Student: The target is a bacterial DUF5678 domain-containing protein: MTQLTPKQPPRRGRIFPERTLSPEELARRKAEDEAFDQRCWAIFERVRPELIQEHYGWYVGVEPDSGDYFIDADRMQAHKKVLEKYPNTDHFVYCLNETGTTGRI

The starting design is an 84-residue minibinder: SGRFFYELMKVAMNPKATKKDVVAVLKKNPDKIPSQEARDALEDVVDALPDDIPAKKLVKLVFKILAKYGQKRYAYENLNFLNQ

In silico complex, binder last:
Amino acid sequence: MTQLTPKQPPRRGRIFPERTLSPEELARRKAEDEAFDQRCWAIFERVRPELIQEHYGWYVGVEPDSGDYFIDADRMQAHKKVLEKYPNTDHFVYCLNETGTTGRI
Amino acid sequence: SGRFFYELMKVAMNPKATKKDVVAVLKKNPDKIPSQEARDALEDVVDALPDDIPAKKLVKLVFKILAKYGQKRYAYENLNFLNQ
Repeated sequence: MTQLTPKQPPRRGRIFPERTLSPEELARRKAEDEAFDQRCWAIFERVRPELIQEHYGWYVGVEPDSGDYFIDADRMQAHKKVLEKYPNTDHFVYCLNETGTTGRI
Repeated sequence: SGRFFYELMKVAMNPKATKKDVVAVLKKNPDKIPSQEARDALEDVVDALPDDIPAKKLVKLVFKILAKYGQKRYAYENLNFLNQ
């Protein structure tokens, strides 16, 4: 009995439902992402001057719906602190430095 | 999205995690993929890689794709973290 070689299956739809997003939907998603980024950044800019002298290089997780923030020297712990209090919303994590980021030029 | 990237990084940091664990995170977060081009590229990469690939290697590729098509700033931060 010959072992059947599997036919090459379709390569799309295995992870994500197949669909084409309209240009309008793509623009809306981009605007929503930019608005989320701006809301998070506003919180970070407000708290950075208060924190940066004593915690330079630490991480700040910000949750924009509540306005809360959490700090930790470890990036993963900053994420975890946000998720422990706000498990159903999204957040962003910044580095406490002049740019809010690490390592990128 | 910090939630999505946190889930990917947790999988990447687990030395026993493989392709199936990364795919599970992707399947749970379709809204976090910024474009059809990114979704197509992710499916192409997943199809091309062996099932037992260490998750960290696949997550690095995921971050590169996401940086190319959308969330460049955040993806580079997490990629830099994984490379340290």

How does it sit?

Tutor: Every structure here is modelled, and every binding outcome is computed from it rather than measured. Binder helix 1 lies against target M76, H79 and L83 and hydrogen-bonds to D90 and H91. Helix 3 follows the target's R11 to F16 loop, while helix 5 meets target R75, F92 and T102.

Student: What does E77D/F81W do in helix 5?

Tutor: Predicted affinity rises sharply, making this mutant the working design. The shorter D77 keeps the salt bridge to target R75 and hydrogen bonding to T102. Where F81 met only target R75, the broader tryptophan also reaches Y59, M76 and T102. That packing may explain the gain, though the replacements are not separated.

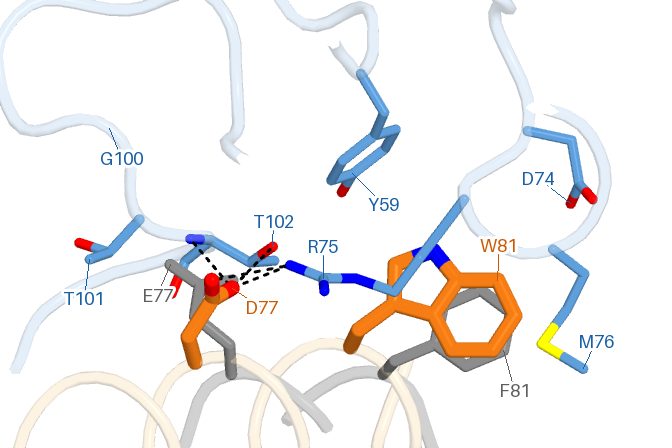
E77D/F81W near target Y59, R75, M76 and T102, with old side chains gray, new ones orange and target residues blue. Each close-up shows one of several predicted models, with close polar atoms joined by dashes; the text goes by what most predictions agree on, which may be fewer bonds.

Student: And Y74E, in the same helix?

Tutor: It is predicted to bind far worse. Tyrosine rests against target F92 and hydrogen-bonds to the V93 backbone. Glutamate only grazes F92 and the binder shifts, suggesting the ring helps seat this design.

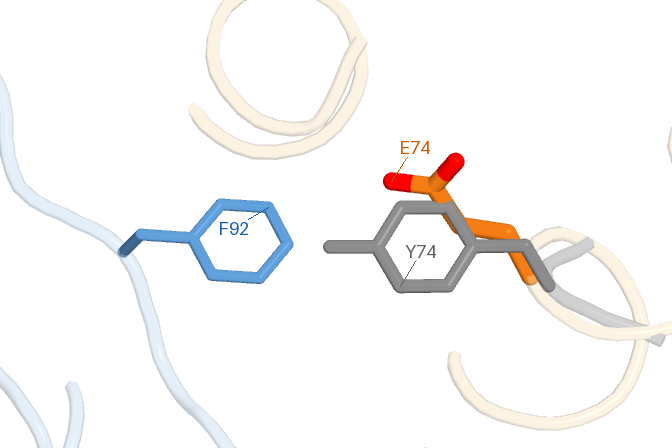
Y74E beside target F92, with the old binder laid onto the new pose.

Student: What about Y6Q/D40A/Y74N?

Tutor: A large predicted loss. In helix 1, Y6 lies across target M76, H79, K80 and L83, whereas glutamine hydrogen-bonds to H79 and touches F92. In helix 3, A40 cannot pair with target R12. N74 loses target F92, and the binder moves.

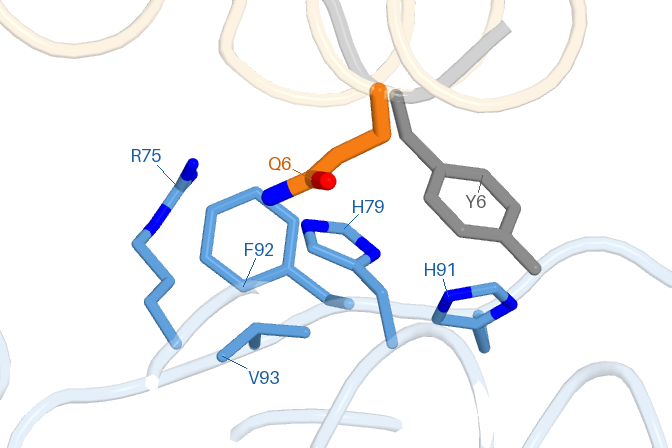
Y6Q near target H79 and F92, with the old binder laid onto the new pose.

Student: How does L42W/R73N fare?

Tutor: The modelled interaction gets weaker. Either residue at 42, in helix 3, contacts target F16, so the extra bulk finds no new partner. In helix 5, the shorter asparagine loses R73's hydrogen bond to the target's T99 backbone.

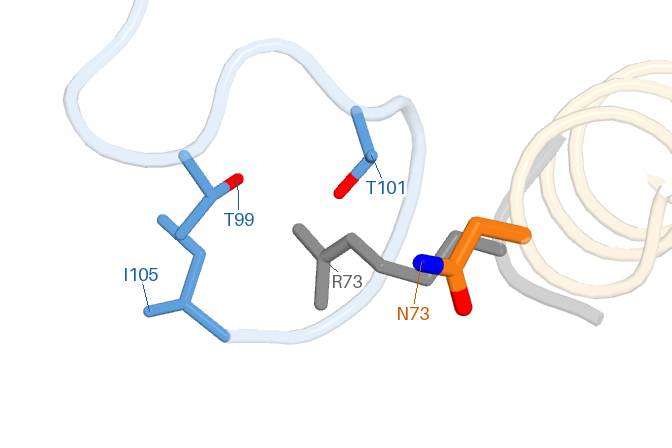
R73N near target T99, T101 and I105.

Student: R3K/R73K keeps both charges. What happens?

Tutor: Predicted affinity falls. In helix 1, K3 retains most of arginine's contacts but loses the target's T89 backbone. K73 trades the bond to target T99 for contact with T101 and I105. Lysine preserves charge without reproducing arginine's hydrogen bonding.

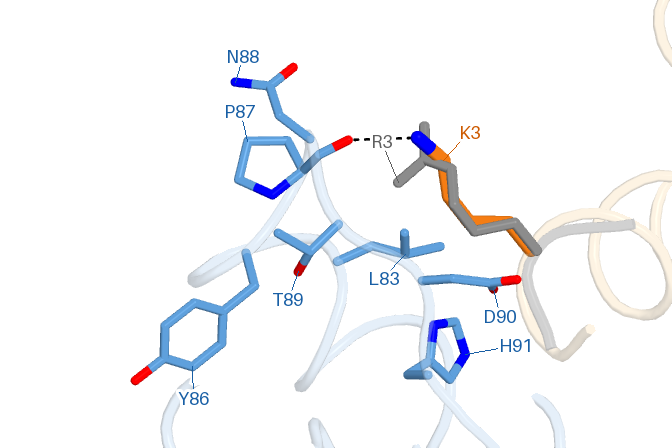
R3K near target L83, P87, T89 and D90.

Student: And K27V/R73M/Y76R?

Tutor: The calculation strongly disfavors it. Position 27, in helix 2, moves from target I15 to P17. M73 loses the bond to target T99, and R76 gives up tyrosine's contact with target I105. The whole binder shifts, so blame is hard to assign.

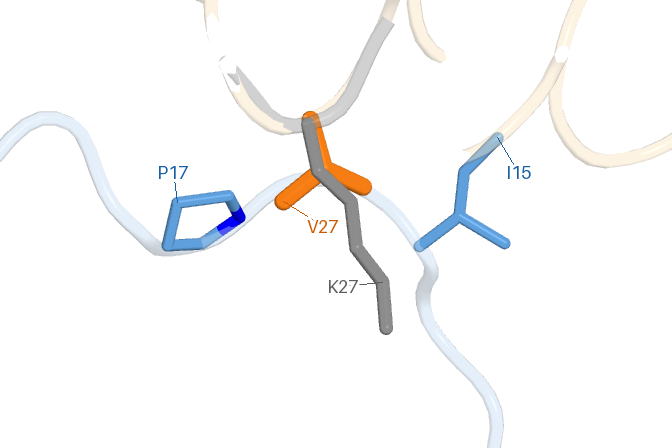
K27V near target I15 and P17, with the old binder laid onto the new pose.

Student: What does R3V do alone?

Tutor: It is predicted to bind better and joins the working design. Valine keeps the packing and backbone hydrogen bond with target D90 but drops L83, P87 and T89. Elsewhere, binder V23 meets target I15. These contacts do not readily explain the gain.

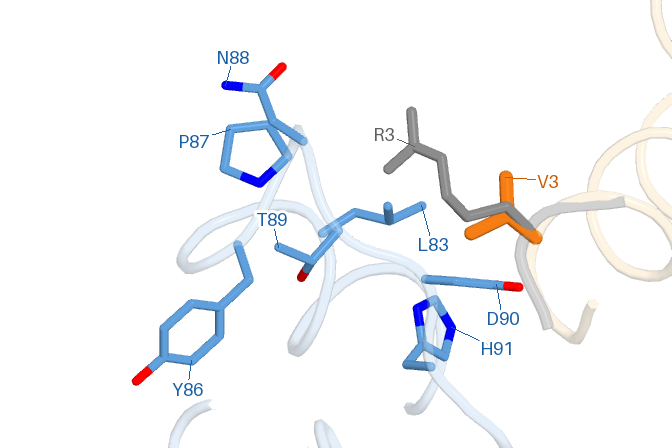
R3V near target L83, P87, T89 and D90.

Student: What about K16T/Y74E?

Tutor: Predicted affinity falls steeply. Binder loop position 16 makes no lasting contact either way, and E74 still touches target F92, although W81 loses target Y59. The earlier single replacement points suspicion at Y74E.

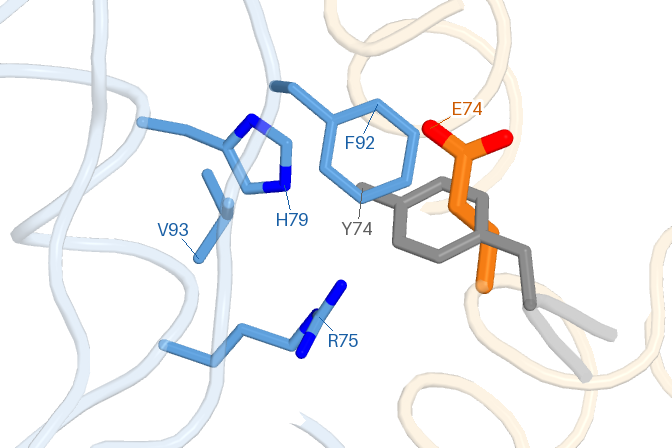
Y74E near target R75, H79, F92 and V93.

Student: And D77H?

Tutor: A predicted loss. Histidine keeps hydrogen bonding to target T102 and adds F92 and V93, but forfeits the salt bridge to R75. That charge pairing seems worth more than the added contacts.

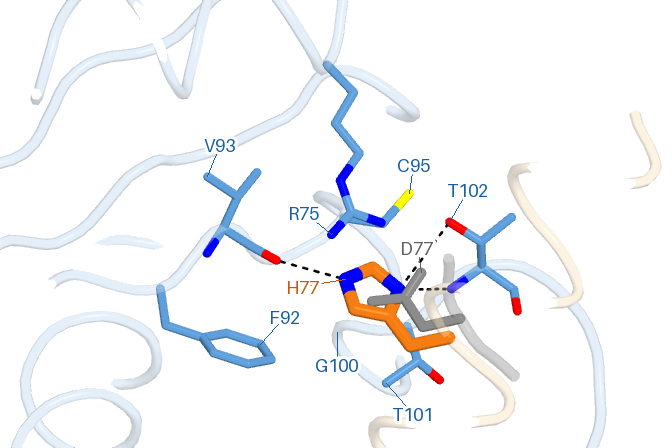
D77H near target R75, F92, V93 and T102.

Student: How does I33E/E43R/D47S turn out?

Tutor: The modelled interaction gets much weaker. E43, in helix 3, hydrogen-bonds along the target backbone from G13 to F16, while arginine merely brushes that loop. S47 loses the salt bridge to target R14, and loop residue 33 nearly lets go of target F16. Removing acids probably suits this arginine-rich stretch poorly.

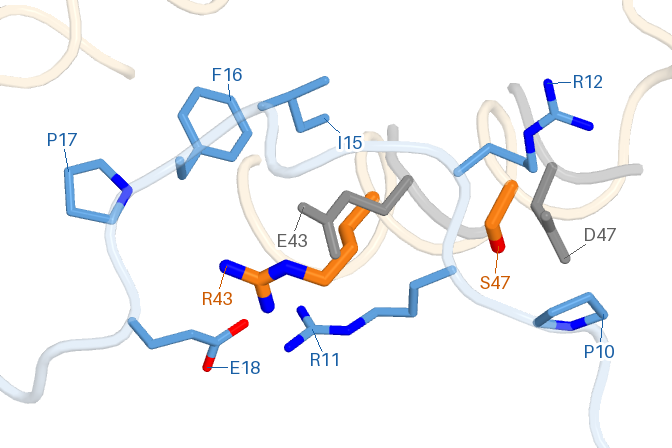
E43R/D47S near target R11, R12, I15 and F16.

Student: What about P30I/I33V, both in a binder loop?

Tutor: It is disfavored by the calculation. Position 30 still touches target F16, but the smaller V33 no longer does. Isoleucine's extra reach may matter, as may proline's rigidity.

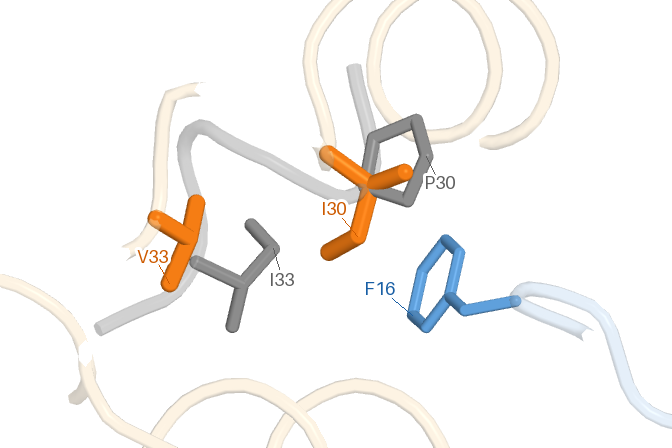
P30I/I33V beside target F16.

Student: And V3W?

Tutor: A large predicted loss. Tryptophan keeps valine's packing and backbone bond with target D90, while binder V23 leaves target I15. The bulk gains no partner, but the contacts leave the size of the loss unexplained.

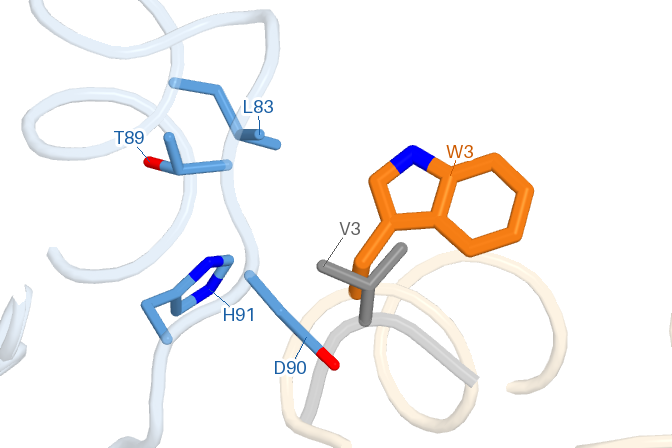
V3W near target L83, T89, D90 and H91.

Student: What does S1A/D44K/D77G do?

Tutor: This mutant is predicted to bind much worse. A1 keeps the N-terminal backbone bond to target D90. In helix 3, however, K44 loses the salt bridge to target R12, and G77 loses the bonds to target R75 and T102. Glycine may also loosen helix 5.

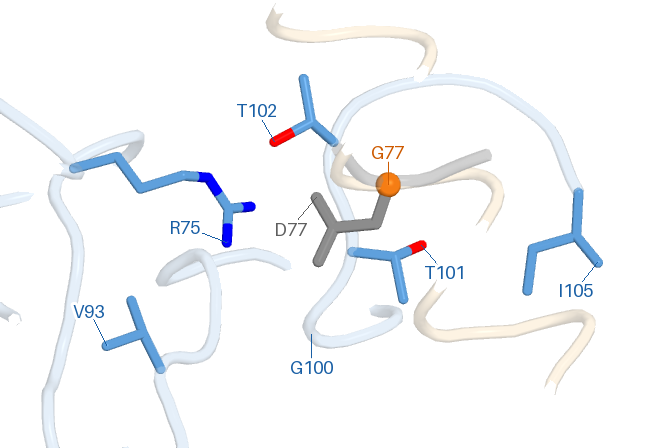
D77G near target R75, T101 and T102.

Student: And E43D/Y74F/W81P?

Tutor: Predicted affinity drops sharply. D43 pairs with target R14, but of glutamate's backbone bonds it keeps only that to I15. F74 leaves target F92, and proline, which tends to disrupt helices, loses all of W81's packing.

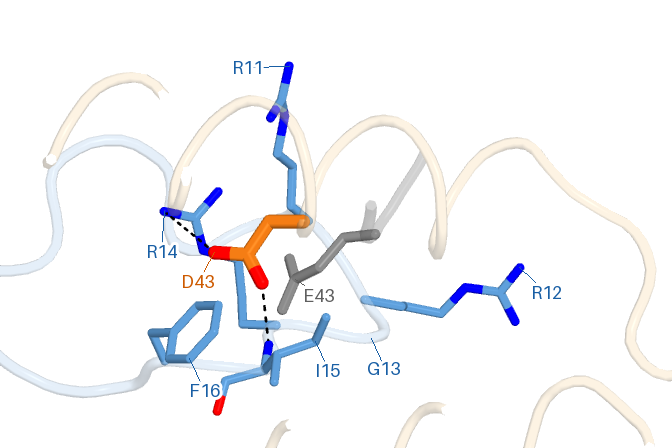
E43D beside the target loop from R11 to F16.

Student: What about V11A/Q71K/Y74E?

Tutor: A predicted gain, and all three enter the working design. Position 11, in helix 1, stays out of contact. Loop residue 71, previously unengaged, forms a salt bridge with target D33. E74 still touches target F92, despite the like charge of nearby D37. Since Y74E was disfavored before, the new bridge may compensate, but no mutant isolates it from V11A.

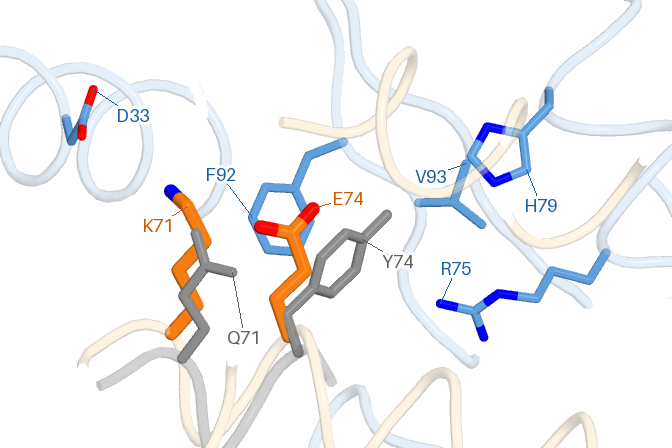
Q71K/Y74E near target D33 and F92.

Student: How does E43D/D77E fare?

Tutor: It is strongly disfavored by the calculation. D43 again keeps its backbone bond only to target I15. E77 retains its bonds to target R75 and T102, although neighboring binder N80 loses T102. Shortening residue 43 is the likelier cause, but both replacements could contribute.

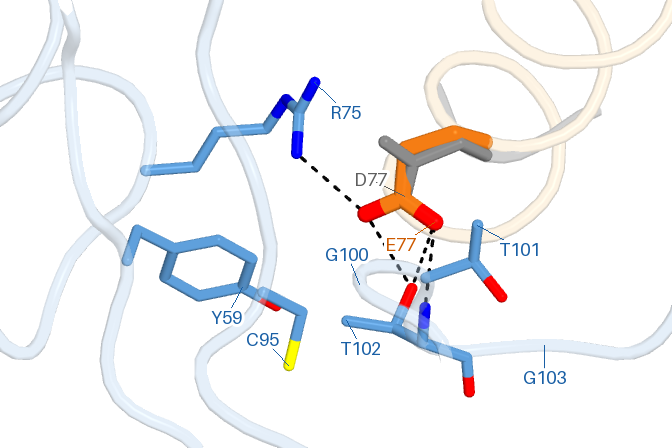
D77E near target R75, T101 and T102.

Student: Which design is best overall?

Tutor: The one carrying R3V/V11A/Q71K/Y74E/E77D/F81W, predicted to bind far better than the start: SGVFFYELMKAAMNPKATKKDVVAVLKKNPDKIPSQEARDALEDVVDALPDDIPAKKLVKLVFKILAKYGKKREAYDNLNWLNQ

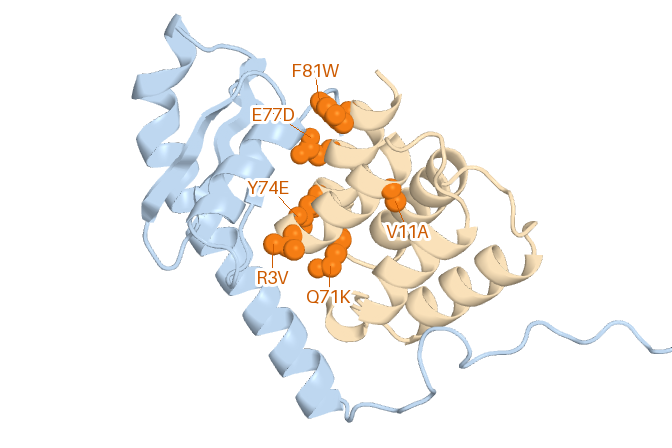
The final complex, with the target pale blue, the binder pale orange and side chains that differ from the start as orange spheres.

Student: So what does this target want from a binder?

Tutor: Along the target's arginine-rich loop, the predictions favor a glutamate at binder position 43, long enough to bond along the backbone, with acids at 40, 44 and 47. Nonpolar side chains such as binder I33 and L42 cover target F16.

In helix 5, they favor aspartate at 77 against target R75 and T102, tryptophan at 81 across target Y59 and M76, and arginine at 73 reaching the target backbone. In helix 1, they favor an aromatic Y6 and a compact valine at 3. Much of this is inferred from combined replacements.

They argue against tryptophan at 3, removing the acid at 77, shortening E43, or facing the target's arginines with positive charges. At 74, they favor keeping tyrosine, with glutamate succeeding only alongside A11 and the K71 that pairs with target D33.